Researcher: The target is the KTSC domain-containing protein from Agrilactobacillus composti: MIQLIELKLLSQSGNIVTYEFIVESEQRGQVQYNFESGQYRVEQQTITKYPTSYLVHLIAKLAEFSNLNQFPNSYTIAWY

The starting nanobody, numbered sequentially like the target, is: QVQLVESGGGLVQAGDSLRLSCAASGLDSSNSIMGWFRQAPGREREFVASILYSGETTYGTDSVKGRFAISRDNAKNTMYLQMNSLKPEDTAVYYCAALSFDSGGWGRMYWGQGTQVTVSS

Predicted structure:
Amino acid sequence: MIQLIELKLLSQSGNIVTYEFIVESEQRGQVQYNFESGQYRVEQQTITKYPTSYLVHLIAKLAEFSNLNQFPNSYTIAWY
Amino acid sequence: QVQLVESGGGLVQAGDSLRLSCAASGLDSSNSIMGWFRQAPGREREFVASILYSGETTYGTDSVKGRFAISRDNAKNTMYLQMNSLKPEDTAVYYCAALSFDSGGWGRMYWGQGTQVTVSS
């Protein structure tokens, strides 16, 4: 079964991007990622209802966006 | 200040086993998630497994489930990946990763520099 997180860019201000994420088309939340420092802040109540692999995939993808200096308006993270 | 160092990679034959280690320093392990990723040439980085301080584990694709086992020794601040029944498609650079949280709700993701695993037929 494929697991999904959908991302939608909400804003970029200074060194921080803010994405809305939707886990399994069910739970919505926001994540901030500081692409200068590599720090993140996640609405924990929404994503902690899921296995930790969801948080790992979310943050790893944002780090990848930062490394490529490309922040897409939308993206779907998918894994088995 | 946080440093993740992988070891245990190498060249092996299909069917062999290999154990990877990730030694962490400077990491507050009691508030961290550790995991392994891998990346083969020309492919996207792939999630392999993760483990909480509590010992709760999550595995990636069906191809690694049942063959790989993640563990951590919290006293040594070290994570392991036992890889059994290795196949040529397991060939990749394996990366240790950690997610932490600080006061104020901000966290950080750390990466090791990777260790090469090559499985020949």
């Amino acid at each position: 079964m494929i697991q999904l997180i959908e991302l939608k860019l909400l804003s970029q201000s200074g060194n921080i991007v803010t994405y809305e994420f939707i886990v399994e088309s069910e739970q919505r939340g926001q994540v901030q990622y500081n692409f200068e420092s590599g720090q993140y802040r996640v609405e924990q109540q929404t994503i902690t209802k899921y296995p930790t692999s969801y948080l790992v995939h979310l943050i790893a993808k944002l780090a990848e966006f930062s490394n490529l200096n490309q922040f897409p308006n939308s993206y779907t993270i998918a894994w088995y | 200040q946080v440093q993740l160092v992988e070891s245990g990679g190498g060249l092996v034959q299909a069917g062999d086993s290999l154990r990877l280690s990730c030694a962490a320093s400077g990491l507050d392990s009691s508030n961290s998630i550790m995991g392994w990723f891998r990346q083969a040439p020309g492919r996207e980085r792939e999630f392999v497994a993760s483990i909480l301080y509590s010992g709760e584990t999550t595995y990636g694709t069906d191809s690694v489930k049942g063959r790989f086992a993640i563990s951590r020794d919290n006293a040594k601040n070290t994570m392991y990946l036992q890889m059994n029944s290795l196949k040529p498609e397991d060939t990749a650079v394996y990366y240790c990763a950690a997610l932490s949280f600080d006061s104020g709700g901000w966290g950080r993701m750390y990466w090791g520099q990777g260790t090469q695993v090559t499985v020949s037929s």

Modeller: All structures and binding effects here are computed, not measured.

Researcher: The first candidate is G105E/W106H/G107M/R108I, in CDR3. Binder G105 grazes target Y40 and R41, W106 rests on Q32, Q39, Y40 and R41, G107 pairs backbones with Y40, and R108 hydrogen-bonds to S37's backbone. True or false: predicted binding changes very little.

Modeller: True, so the start remains the running best. E105 forms a salt bridge with target R41, M107 keeps the pairing and adds V42 and L55, and I108 meets Q39. These gains may offset H106's much thinner contact.

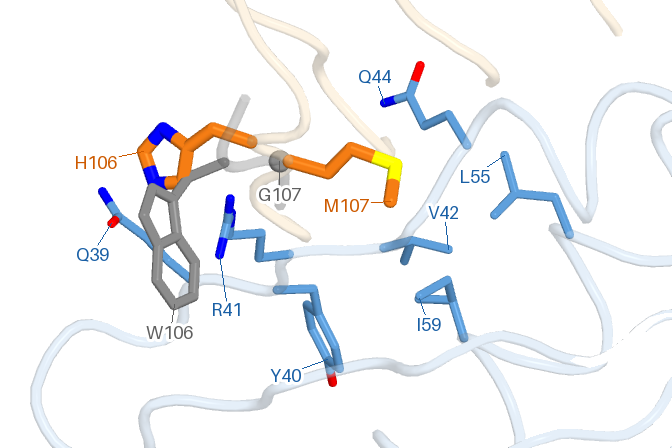
G107M and W106H near target Q39, Y40, R41 and L55, with old side chains gray, new ones orange and target residues blue. The close-ups each come from a single predicted structure, whose polar contacts are dashed; the text goes by what most predictions agree on, which may be fewer bonds.

Researcher: Binder S100 and G107 make backbone hydrogen bonds with target Y40, and D102 brushes Q39. Is S100L/D102E/G107R predicted to be the better binder?

Modeller: No, comparable, and it is set aside. Both bonds survive, R107 leans on target Y40, and E102 reaches R41 and V42. Backbone bonding may explain the tolerance for new side chains.

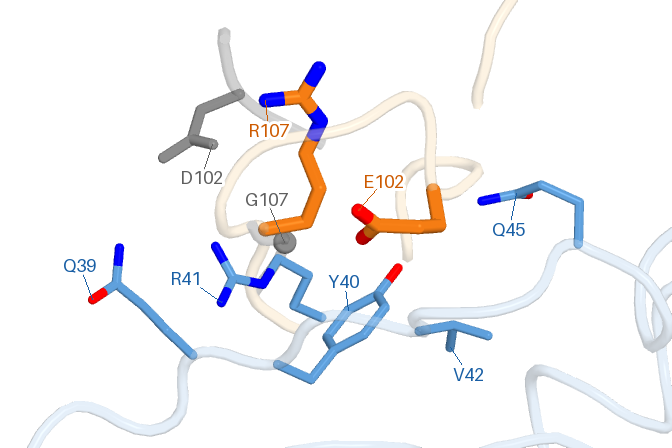
G107R and D102E beside target Q39, Y40, R41 and V42.

Researcher: Binder L99 nestles against target Y40, L55 and I59, while G105 skims Y40 and R41. Does L99D/G105Q make the binder stick better?

Modeller: No, predicted binding is worse, so the start stays. No reliable pose emerges. Burying aspartate's charge in a hydrophobic patch is a plausible cost, though G105Q may contribute.

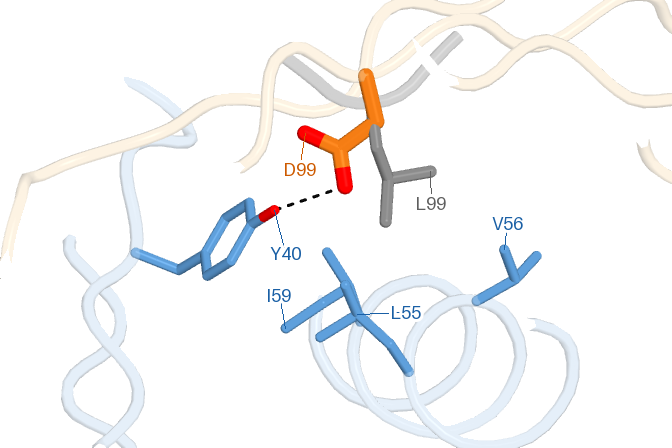
L99D among target Y40, L55, V56 and I59.

Researcher: Binder Y53, in CDR2, has no stable target contact. True or false: with Y53R, the design no longer binds as well.

Modeller: False; it is predicted to bind about as well, and is not kept. Arginine also makes no lasting contact, probably explaining the indifference.

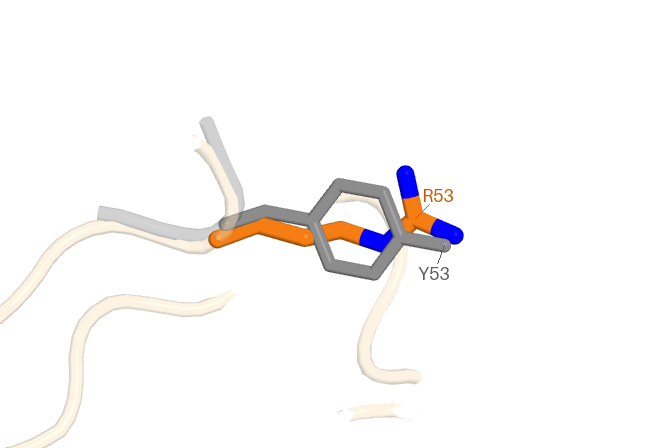
Y53R, with no target residue close enough to draw.

Researcher: Next is L52Q/S100T/G104R/G107T. Binder L52 touches target T52, G104 makes a backbone bond with R41, and S100 and G107 bond to Y40. True or false: binding hardly changes.

Modeller: False; predicted binding deteriorates, and the swaps are dropped. Q52 hydrogen-bonds to target T52, but all three CDR3 bonds disappear, suggesting a loosened loop.

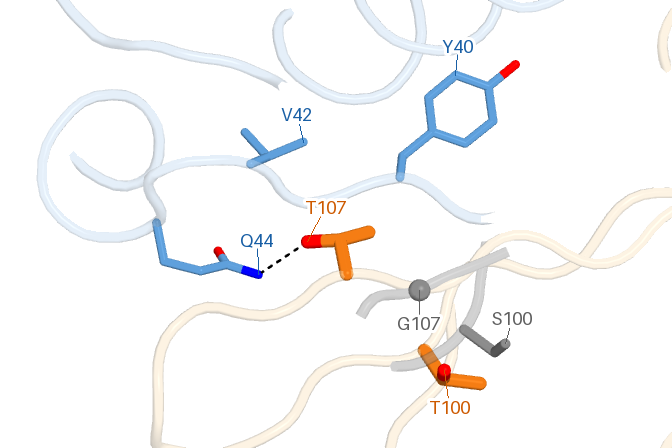
G107T and S100T near target Y40, V42 and Q44.

Researcher: In CDR2, binder T57 has no steady partner and T58 lies against target S53; in CDR3, G104 bonds to R41. Is T57P/T58V/G104T predicted to bind better?

Modeller: Yes, and it becomes the running best. V58 meets target P51, T104 retains the R41 bond, and P57 stays off the interface. Valine suits proline's nonpolar ring, and P57 may stiffen CDR2, but no swap earns the credit alone.

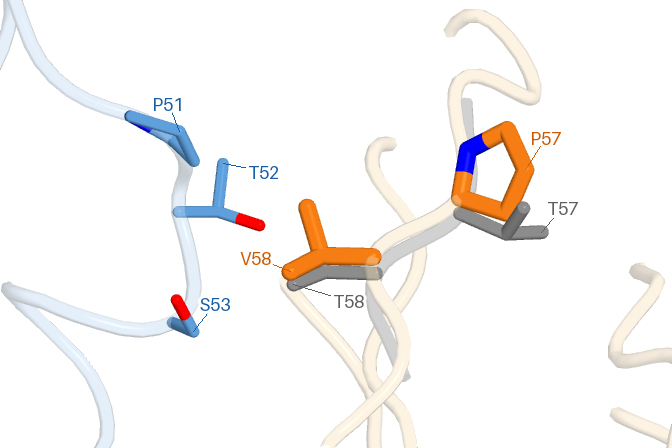
T58V and T57P beside target P51, T52 and S53.

Researcher: Binder L52 sits against target T52. Does L52S strengthen binding?

Modeller: Yes, predicted binding improves greatly, making this the running best. Serine only grazes target T52, while binder S50 gains a hydrogen bond to target S53's backbone. The smaller side chain probably lets CDR2 settle into place.

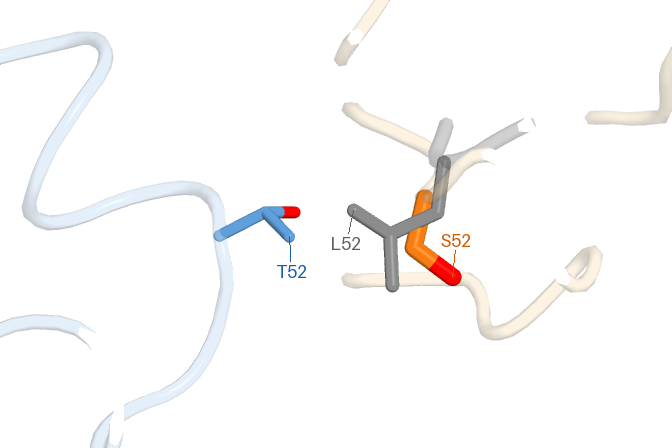
L52S beside target T52.

Researcher: Binder I33 touches target T52, S50 bonds to T52 and S53, V58 covers P51 and S53, and S100 bonds to Y40. True or false: I33Y/S50R/V58L/S100D binds less well than the running best.

Modeller: True, far less well in the prediction, so it is dropped. Y33 and L58 retain contacts, but R50 and D100 lose their predecessors' hydrogen bonds. Arginine may be too large for serine's niche.

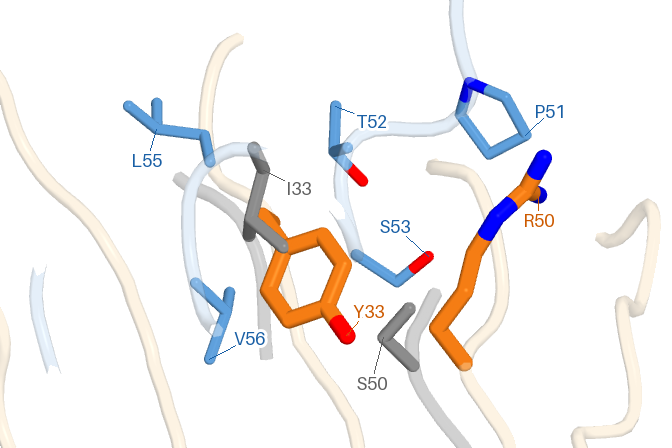
I33Y and S50R near target P51, T52, S53 and V56.

Researcher: Consider I33M/I51M/W106Y. Binder I33 contacts target T52, I51 skims it, and W106 spans Q32 and Q39 through R41. True or false: binding changes very little.

Modeller: False; predicted binding falls sharply, and the running best stands. M33 adds target V56, but M51 has no steady contact, Y106 keeps only R41, and binder S50 loses both bonds. Tyrosine may cover too little of the strand, though its effect is not isolated.

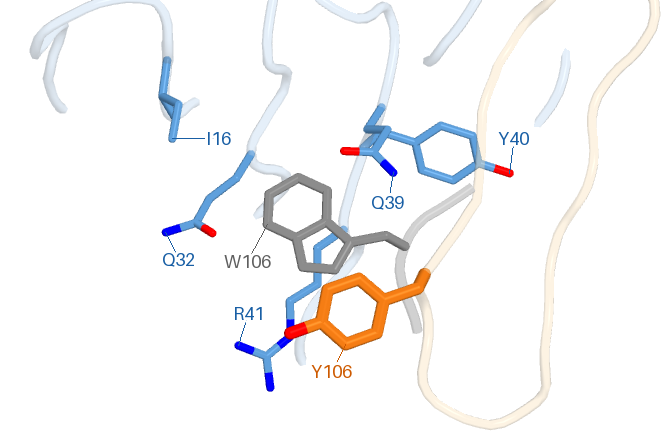
W106Y against target Q32, Q39, Y40 and R41.

Researcher: Binder Y53 lacks a partner, S100 and G107 bond to target Y40, and W106 lies across that strand. Is Y53W/S100A/W106Y/G107A predicted to be better?

Modeller: No, far worse, and it is discarded. The pose shifts, W53 and A100 make no stable contact, Y106 holds only target R41, and A107 loses the backbone pairing. Disturbing 106 and 107 together may unseat CDR3.

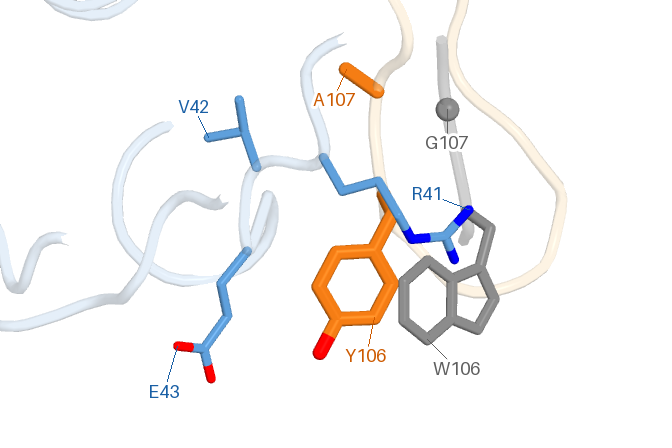
W106Y and G107A near target R41, V42 and E43, with the old binder overlaid on the new pose.

Researcher: Binder S50 bonds to target T52 and S53, G107 to Y40, and R108 to S37. Does S50F/G107R/R108K tighten binding?

Modeller: No, it is predicted to be much weaker, so nothing carries forward. R107 and K108 preserve their bonds, whereas F50 trades both of serine's for contact with target V56. G107R appeared earlier in a comparable candidate, making S50F the likelier culprit.

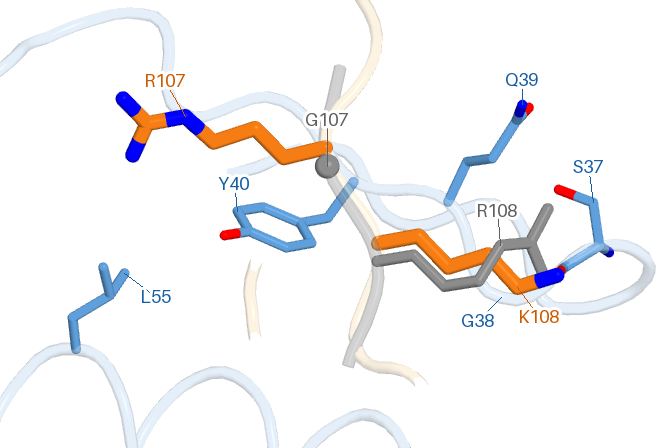
G107R and R108K beside target S37, Q39 and Y40.

Researcher: Binder V58 rests on target P51 and S53, L99 on Y40, L55, V56 and I59, and G107 pairs with Y40. True or false: V58L/L99V/G107D no longer binds as well.

Modeller: True; computed binding is far worse, and it is dropped. Without a dependable pose, contacts cannot explain this. Valine might underfill the hydrophobic patch, while aspartate brings charge beside it.

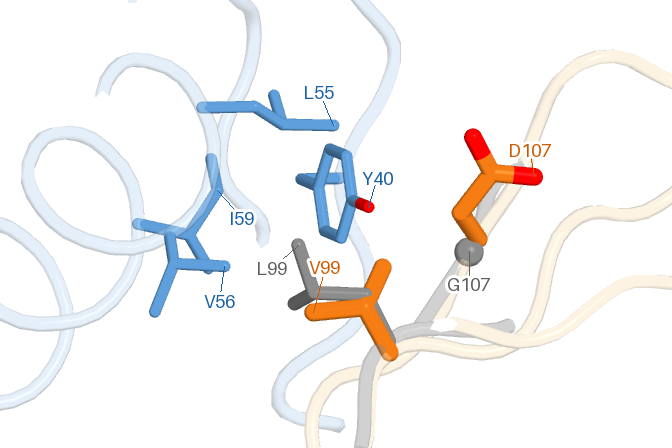
L99V and G107D near target Y40, L55, V56 and I59.

Researcher: Now S50Y/S52A/W106F. Binder S50 bonds to target T52 and S53, S52 grazes T52, and W106 covers Q32 and Q39 through R41. True or false: binding barely moves.

Modeller: False; it deteriorates greatly in the prediction, leaving the running best unchanged. Y50 keeps the bond to target S53 but loses that to T52, A52 has no steady contact, and F106 covers only Q39 and R41. Crowding at 50 and reduced coverage at 106 could both matter.

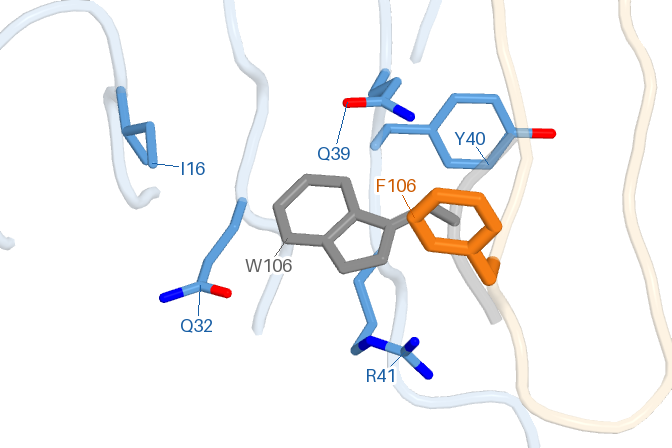
W106F against target Q32, Q39, Y40 and R41.

Researcher: Binder T104 now only brushes target R41, G105 skims Y40 and R41, and W106 spreads over that strand. Is T104I/G105R/W106S predicted to be the better binder?

Modeller: No, worse, and it is not kept. I104 and R105 reach target Q45, and R105 pairs backbones with V42, but S106 retains only R41 and binder S50 loses its bonds. The new contacts apparently cannot repay those losses.

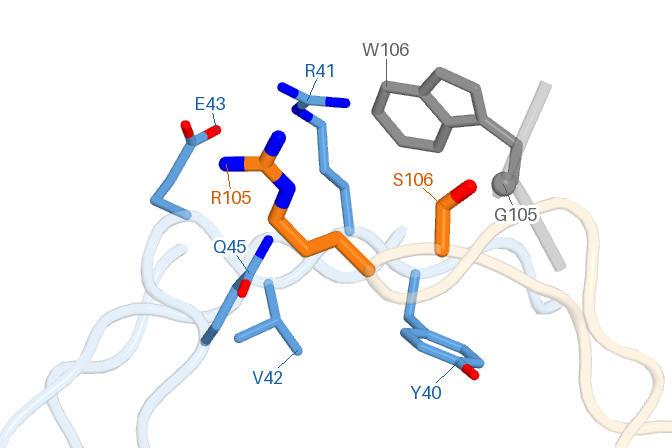
G105R and W106S near target R41, V42 and Q45, with the old binder overlaid on the new pose.

Researcher: Binder D28 and S29 in CDR1, Y53 and S103 all lack stable target contacts. Does D28N/S29F/Y53R/S103T make it stick better?

Modeller: Yes, predicted binding improves, and this becomes the running best. None of the new residues engages the target steadily, and binder L99 loses target Y40, so the contacts do not explain the gain.

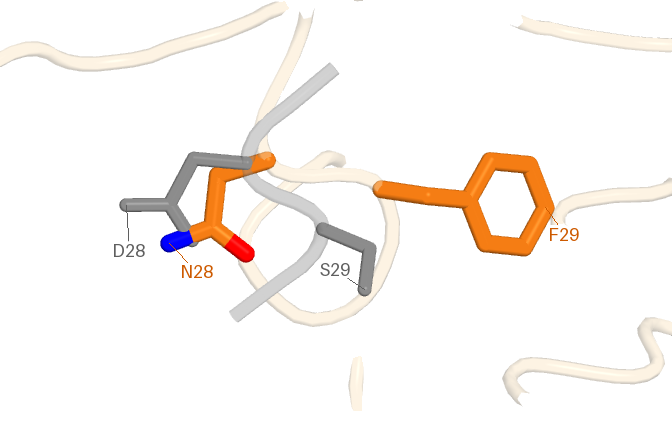
D28N and S29F, with no target residue near enough to show.

Researcher: Binder S52 grazes target T52, W106 covers Q32 and Q39 through R41, and M109 lies on I59 and A60. True or false: S52T/W106D/M109W weakens binding.

Modeller: True, severely in the prediction, so the running best holds. No trustworthy pose results. Aspartate removes a broad aromatic surface and tryptophan might crowd the target helix, but both explanations are conjecture.

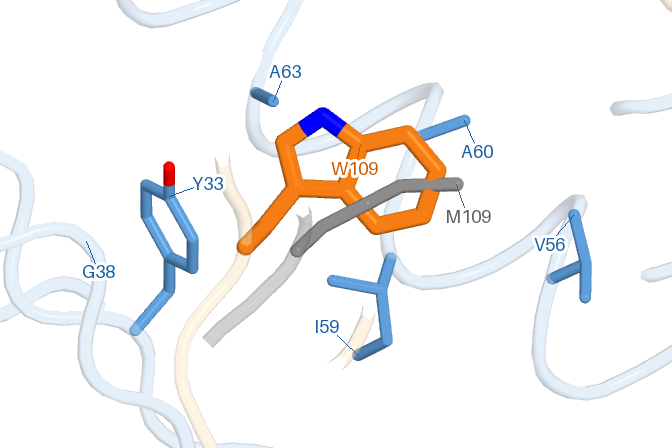
M109W near target V56, I59, A60 and A63.

Researcher: S52L restores leucine where the binder's serine lightly touches target T52. True or false: binding changes very little.

Modeller: False; predicted binding drops steeply, so serine stays. Leucine presses on target T52 again, while binder S50 loses its bond to S53 and F47 loses V56. This supports the idea that bulk here obstructs neighbouring contacts.

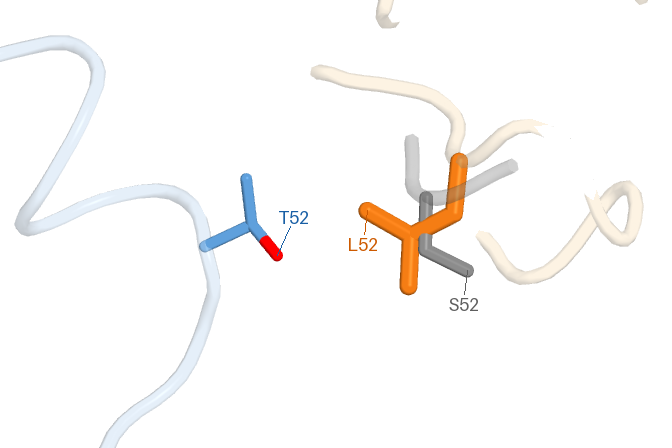
S52L beside target T52.

Researcher: Binder S32 has no steady contact, and S100 makes a backbone bond with target Y40. Is S32A/S100A predicted to be better?

Modeller: Yes, and it becomes the running best. Neither alanine contacts the target steadily and that Y40 bond goes, but binder D102 and T104 gain hydrogen bonds to target Q39. CDR3 may settle differently, with either swap responsible.

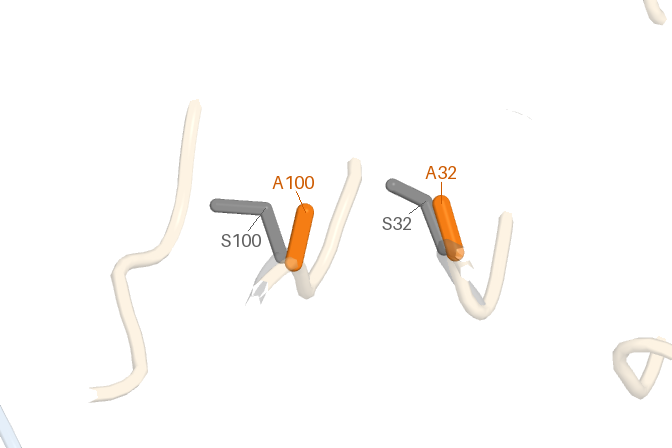
S100A and S32A, with no target residue within drawing range.

Researcher: Which design is best overall?

Modeller: The one carrying D28N/S29F/S32A/L52S/Y53R/T57P/T58V/S100A/S103T/G104T, predicted to bind far better than the start: QVQLVESGGGLVQAGDSLRLSCAASGLNFSNAIMGWFRQAPGREREFVASISRSGEPVYGTDSVKGRFAISRDNAKNTMYLQMNSLKPEDTAVYYCAALAFDTTGWGRMYWGQGTQVTVSS

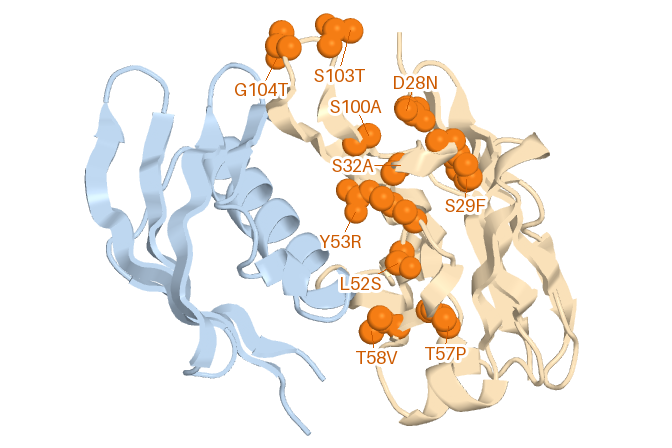
The final complex, with the target pale blue, the binder pale orange and side chains differing from the start as orange spheres.

Researcher: What does this target want from a binder?

Modeller: The predictions favor hydrophobic side chains along the target's helix from T52 to A60, supplied by binder I33, F37, F47, L99 and M109, with V58 against target P51. Near the helix's start they favor small polar residues: binder S50 for hydrogen bonds and S52, the best-isolated gain, apparently to leave room.

Along target Q39 to R41, they favor binder W106's broad ring, backbone pairing at 107, and polar partners for Q39 at 102 and 104, with R108 bonding to target S37. They argue against leucine at binder 52 and, less certainly because those swaps came in groups, against bulk at 50, a shorter or charged residue at 99, and shrinking 106, which is tolerated only once, alongside new neighbouring contacts.